# Editing a nanobody against a MarR-type protein

The starting design is a nanobody of 112 residues, and modelling cannot place it on its target with any confidence. That target is an HTH marR-type domain-containing protein from Bacillales, possibly just one domain of it.

Target sequence: MQQTSIFKLIHAIEFMNNENIKRFTKAFPYPLGISPILVLGELQTKGPQKQVELAETVGYTKGAMTSIASKLVNLGLVERLYDENDHRTIRLNITAEGEKALIIAHEIGKKVFMELFEVLSEEEINQYLRIQEKLVNGIQSRK

Starting nanobody: EVQLVESGGGLVQAGGSLRLSCVASGITSGLEFMAWYRQPPGNERDWVATIVDEYTLYADSVKGRFTVSRDNAKNTLYLQMNSLEPEDTATYYCWDMYEEIWGQGTLVTVSS

Every structure and outcome here is computed, and no binding has been measured. Residues are numbered sequentially along each chain, without an antibody numbering scheme. Each step edits the nanobody and is compared with the reference, the best design so far.

Step 1. What does L57M/Y98W do to the starting design? Result: predicted affinity is lower. The edits put a flexible methionine in CDR2 and a larger aromatic ring in CDR3. Neither design settles into a reliable pose, so there are no contacts to explain the difference. The starting design remains the reference.

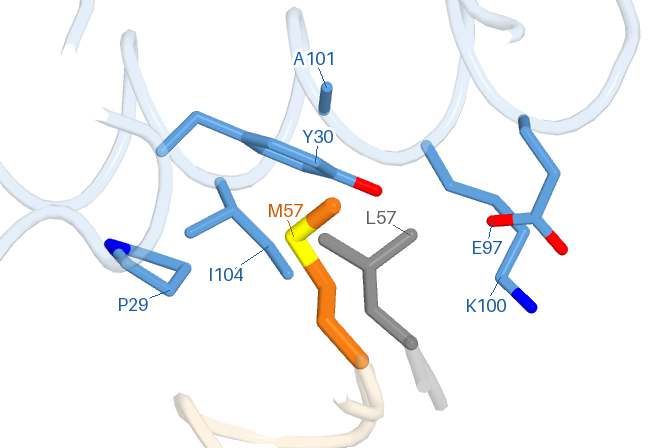
L57M near target P29, Y30 and I104, with the old side chain gray, the new one orange and target residues blue. Only one of the repeated predictions is pictured each time, with dashes for its possible hydrogen bonds; a bond that most other predictions lack is treated as absent in the text.

Step 2. How does F33L/Y98Q compare? Result: it outperforms the start in silico and becomes the reference. A credible pose appears, with L33 in CDR1 resting against target K111. In CDR3, Q98 makes a backbone hydrogen bond to target R23, and both packs against and hydrogen-bonds to target E115. Glutamine's flexible amide may suit this charged patch, though the two edits share the credit.

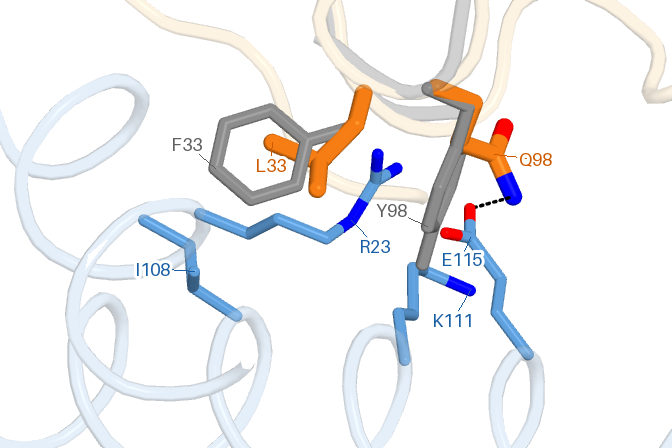
F33L/Y98Q with target R23, I108, K111 and E115, the old binder laid onto the new pose.

Step 3. What follows from L33F/D53N? Result: predicted affinity is higher, and both edits carry forward. The restored phenylalanine covers target E107, I108 and K111, where leucine reached only K111. In CDR2, D53 formed a salt bridge with target K111 but sat beside the like-charged E107. Neutral N53 hydrogen-bonds to E107 instead, plausibly relieving repulsion.

Nearby, binder Y55 shifts from target E107 to I104, binder M97 gains target I108, and binder Q98 gains target K111. Binder E32 and V52 lose their salt bridge and packing, respectively, with that lysine.

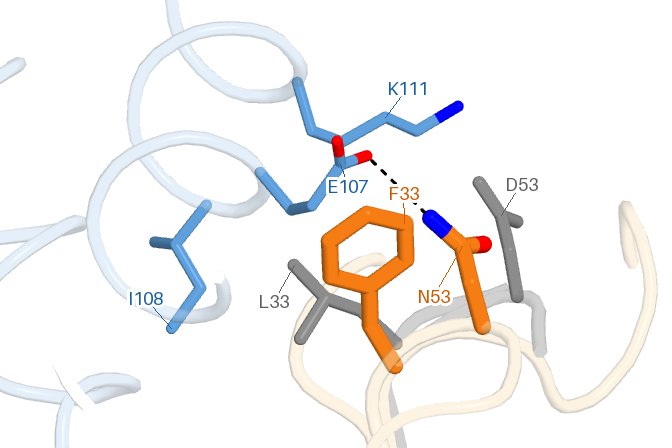
L33F/D53N with target E107, I108 and K111.

Step 4. What is the effect of T50S/L57N/E100K? Result: the predicted effect is strongly negative, and the pose is no longer trustworthy. In the reference, binder T50 only grazes target P29, but binder L57 nestles among target P29, Y30, K100, A101 and I104. Binder E100, in CDR3, forms salt bridges with target R23 and K26. Putting a polar group in a largely nonpolar pocket and a positive charge beside two others could each account for the loss.

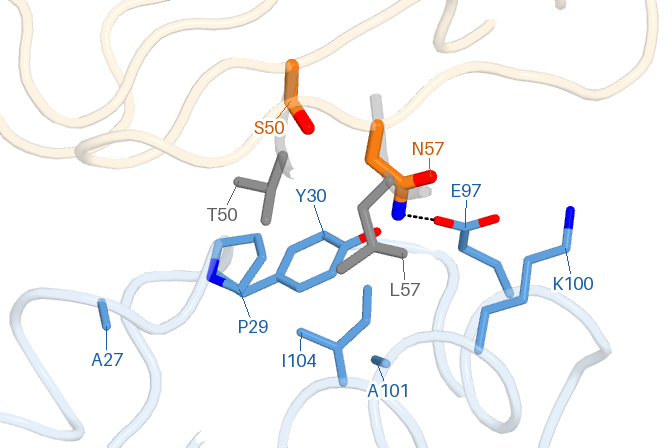
L57N and T50S with target A27, P29, Y30, K100 and I104.

Step 5. How does L57Q/W95Y fare? Result: it is far inferior by the score, with no dependable pose. Glutamine brings another amide to the pocket that L57 fills. In CDR3, tyrosine offers less ring surface than W95, which lies against target K26 and A27. Lost nonpolar packing at either site is a reasonable explanation.

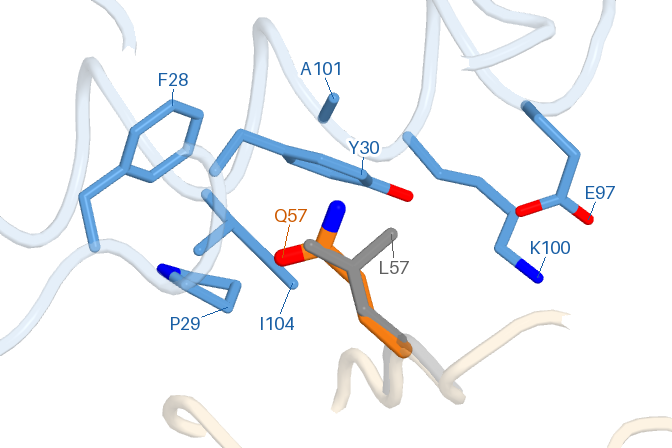
L57Q with target P29, Y30, A101 and I104, the variant laid onto the earlier design's pose.

Step 6. Where does F33Y/T50K/L57F lead? Result: predicted affinity is much lower, and placement becomes uncertain. Tyrosine adds a hydroxyl to the ring covering target I108, lysine adds length and charge near target P29, and phenylalanine asks the L57 pocket to hold a rigid ring. Crowding is plausible, but no single edit can be blamed.

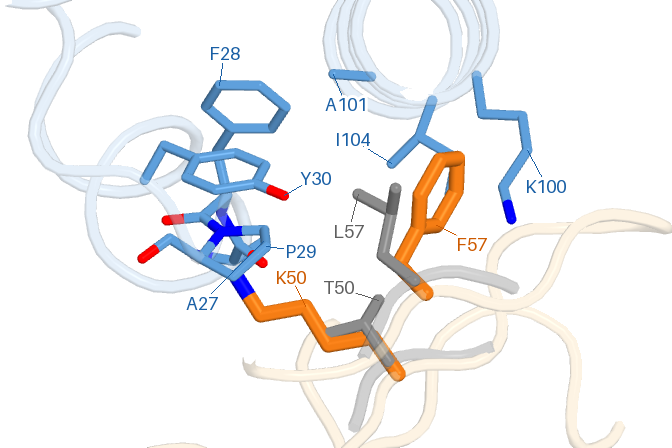
L57F and T50K with target P29, Y30 and I104, the variant laid onto the earlier design's pose.

Step 7. What happens with F33D/T56S? Result: the pair is predicted to be very damaging, leaving no clear pose. Binder T56 only brushes target K100 and I104, and serine is a modest change. Aspartate at 33 seems the likelier cause, since it removes the ring from target I108 and introduces a negative charge near target E107.

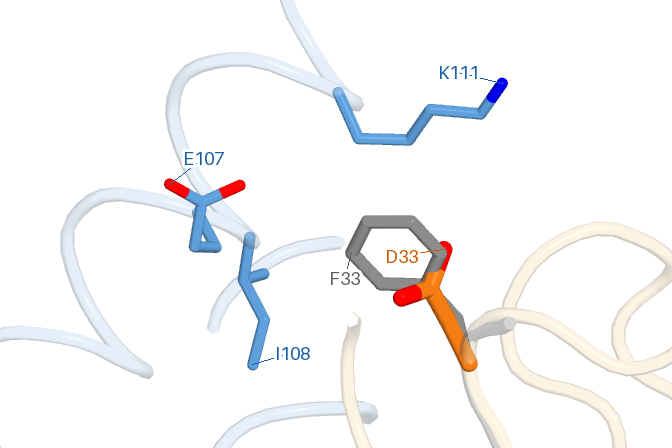
F33D with target E107, I108 and K111, the variant laid onto the earlier design's pose.

Step 8. What does M97L/Q98I/E99K do in CDR3? Result: it is predicted to be advantageous, and all three edits enter the reference. L97 keeps methionine's packing on target A27 and I108 while giving up K111. Where Q98 packed only on target K111, I98 also lies against E115 and makes a backbone hydrogen bond to R23.

Binder E99 had no lasting contact, and K99 just reaches target E115. Branched nonpolar side chains may fit the helical surface better, and the charge reversal may help near E115, but these effects cannot be separated.

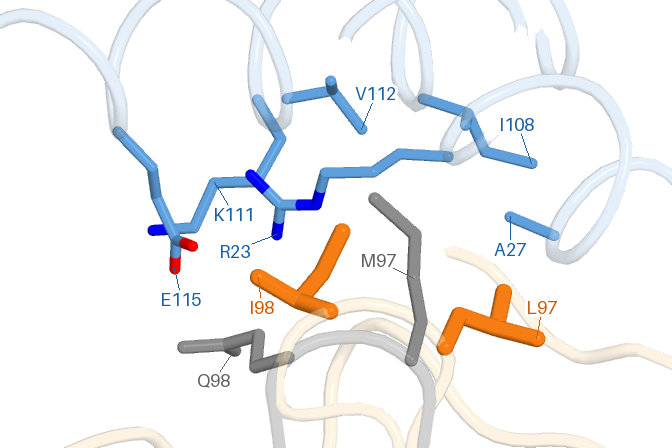
M97L and Q98I with target R23, A27, I108, K111 and E115.

Step 9. How does T50Y/V52P in CDR2 turn out? Result: it underperforms badly in silico, and no convincing pose remains. Binder V52 sits against target I104, E107 and I108, and proline could distort the backbone that holds it there. Tyrosine also adds considerable bulk where T50 only skims target P29.

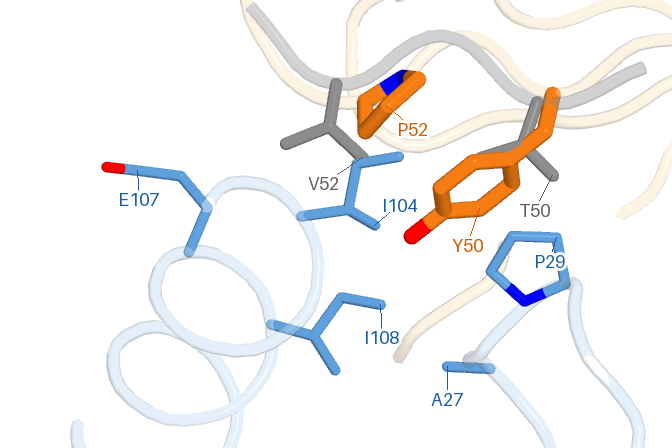
T50Y/V52P with target A27, P29, I104, E107 and I108.

Step 10. What comes of L57V/L97E? Result: predicted affinity is far lower, and the pose is unresolved. Valine is shorter than L57 and may underfill the pocket formed by target Y30, K100, A101 and I104. Glutamate puts a charge where L97 meets target A27 and I108, neither of whose side chains can compensate for it.

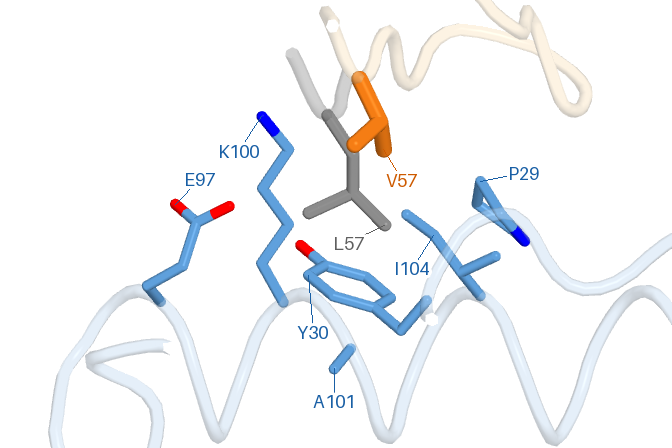
L57V with target P29, Y30, K100, A101 and I104.

Step 11. How does F33W/I98R perform? Result: the predicted effect is sharply negative. A pose survives, but W33 packs only on target E107 and K111, missing I108. R98 makes just glancing contact with target K111 and E115, and the backbone hydrogen bond to R23 is gone. Binder V52 also loses target I108, and binder N53 loses its hydrogen bond to E107. The larger side chains may be nudging the loops off the helix.

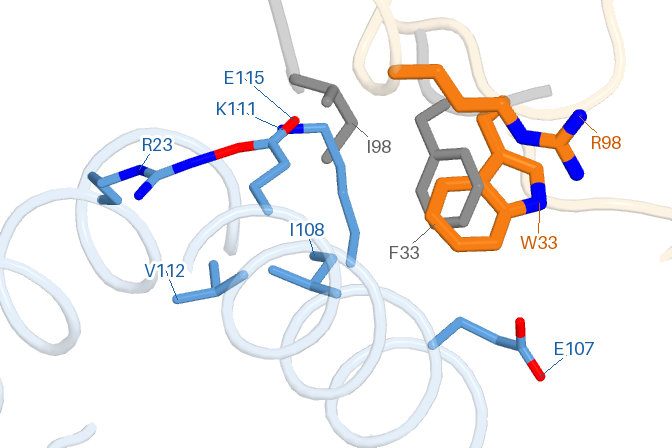
F33W/I98R with target R23, E107, I108, K111 and E115.

Step 12. What about F33Y/V52M? Result: it is much inferior by the score and cannot be placed reliably. Binder F33 and V52 both cover target E107 and I108, so enlarging both could overfill a shared space. Tyrosine at 33 has now appeared twice in designs that lose their pose, though never as the only edit.

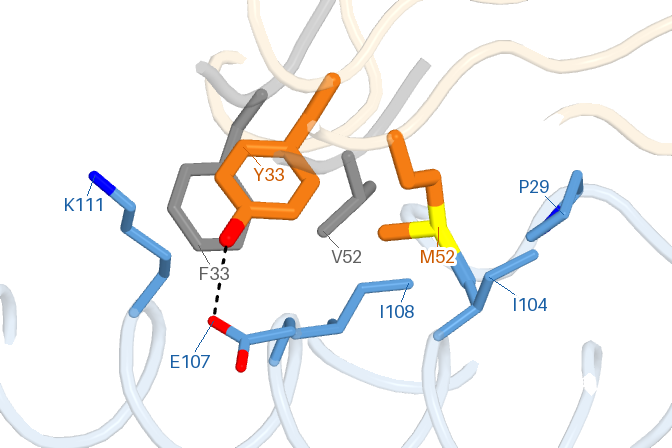
F33Y/V52M with target I104, E107, I108 and K111.

Step 13. What does E32D/N53K/L97I change? Result: the set is predicted to be tolerated, scoring about level with the reference, which stays in place. Neither acid at binder position 32 makes a persistent contact. K53 replaces asparagine's hydrogen bond to target E107 with a salt bridge and packing, while I97 covers target A27 and I108 as leucine does. Keeping the same partners probably explains the similar outcome.

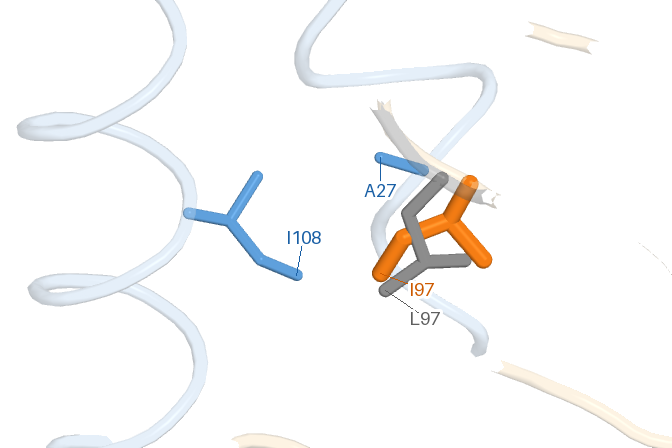
L97I with target A27 and I108.

Step 14. How does V52F/E100D measure up? Result: it underperforms by a wide margin in silico, without a well-defined pose. Phenylalanine may be too large for valine's place against target I104, E107 and I108. Aspartate keeps the charge of binder E100 but is one carbon shorter, which could weaken the salt bridges to target R23 and K26.

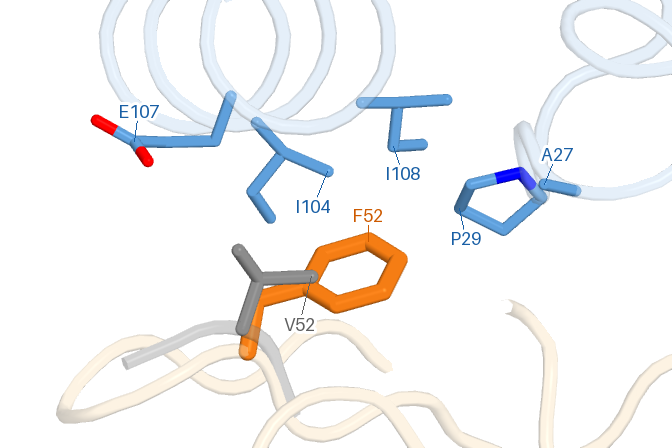
V52F with target P29, I104, E107 and I108.

Step 15. What is the effect of L97F/I98R? Result: it is predicted to be highly damaging. F97 retains target A27 but loses I108. R98 packs on target K111 and E115 and gains salt bridges to E115 and E118, yet it sits near the like-charged K111 and lacks the backbone hydrogen bond to R23.

Elsewhere, binder Y55 gains target E107 and binder L57 gains P29, while binder W47 loses Y30 and binder T56 loses its backbone hydrogen bond to K100. The new salt bridges apparently do not repay the disturbed fit.

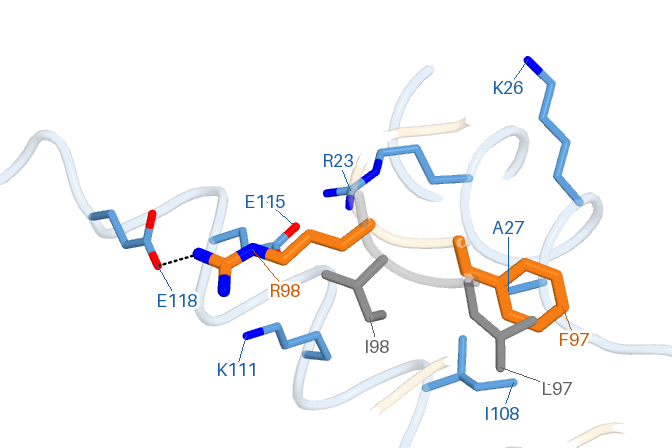
L97F/I98R with target R23, A27, I108, K111, E115 and E118.

The best design is the reference from step 8, carrying D53N/M97L/Y98I/E99K relative to the start. Its predicted affinity is far higher than the starting design's, and its interface is modelled with confidence.

Final nanobody: EVQLVESGGGLVQAGGSLRLSCVASGITSGLEFMAWYRQPPGNERDWVATIVNEYTLYADSVKGRFTVSRDNAKNTLYLQMNSLEPEDTATYYCWDLIKEIWGQGTLVTVSS

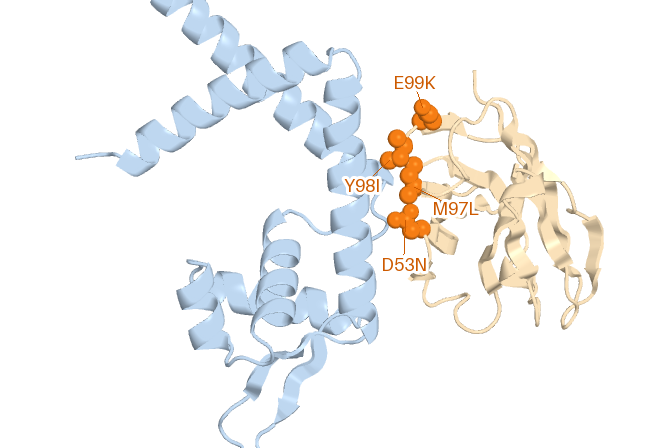
The final complex, with the target pale blue, the binder pale orange and side chains that differ from the start as orange spheres.

What does this target want from a binder? The predictions favor closely fitted nonpolar side chains over the helix bearing target I104 and I108 and the neighboring A27, P29 and Y30. On the binder, that means phenylalanine at 33, compact valine at 52, leucine at 57, and leucine or isoleucine at 97. Binder I98 extends the packing to target K111 and E115, framework W47 covers target P29 and Y30, and binder Y55 covers target I103 and I104.

Around that core, the predictions favor matched polar partners. Binder position 53 suits asparagine or lysine facing target E107, and binder E100 pairs with target R23 and K26. Framework K63 forms a salt bridge with target E97, while binder T56 and I98 make backbone hydrogen bonds to target K100 and R23, respectively.

The predictions argue against acids at 33 or 97, polar residues or size changes at 57, extra bulk at 33, 50, 52 or 97, proline at 52, arginine at 98, and shortening or reversing the acid at 100. Because edits always came in groups, these cautions are inferences about individual positions. Overall, the favored designs keep target I108 covered and leave charges to the edges.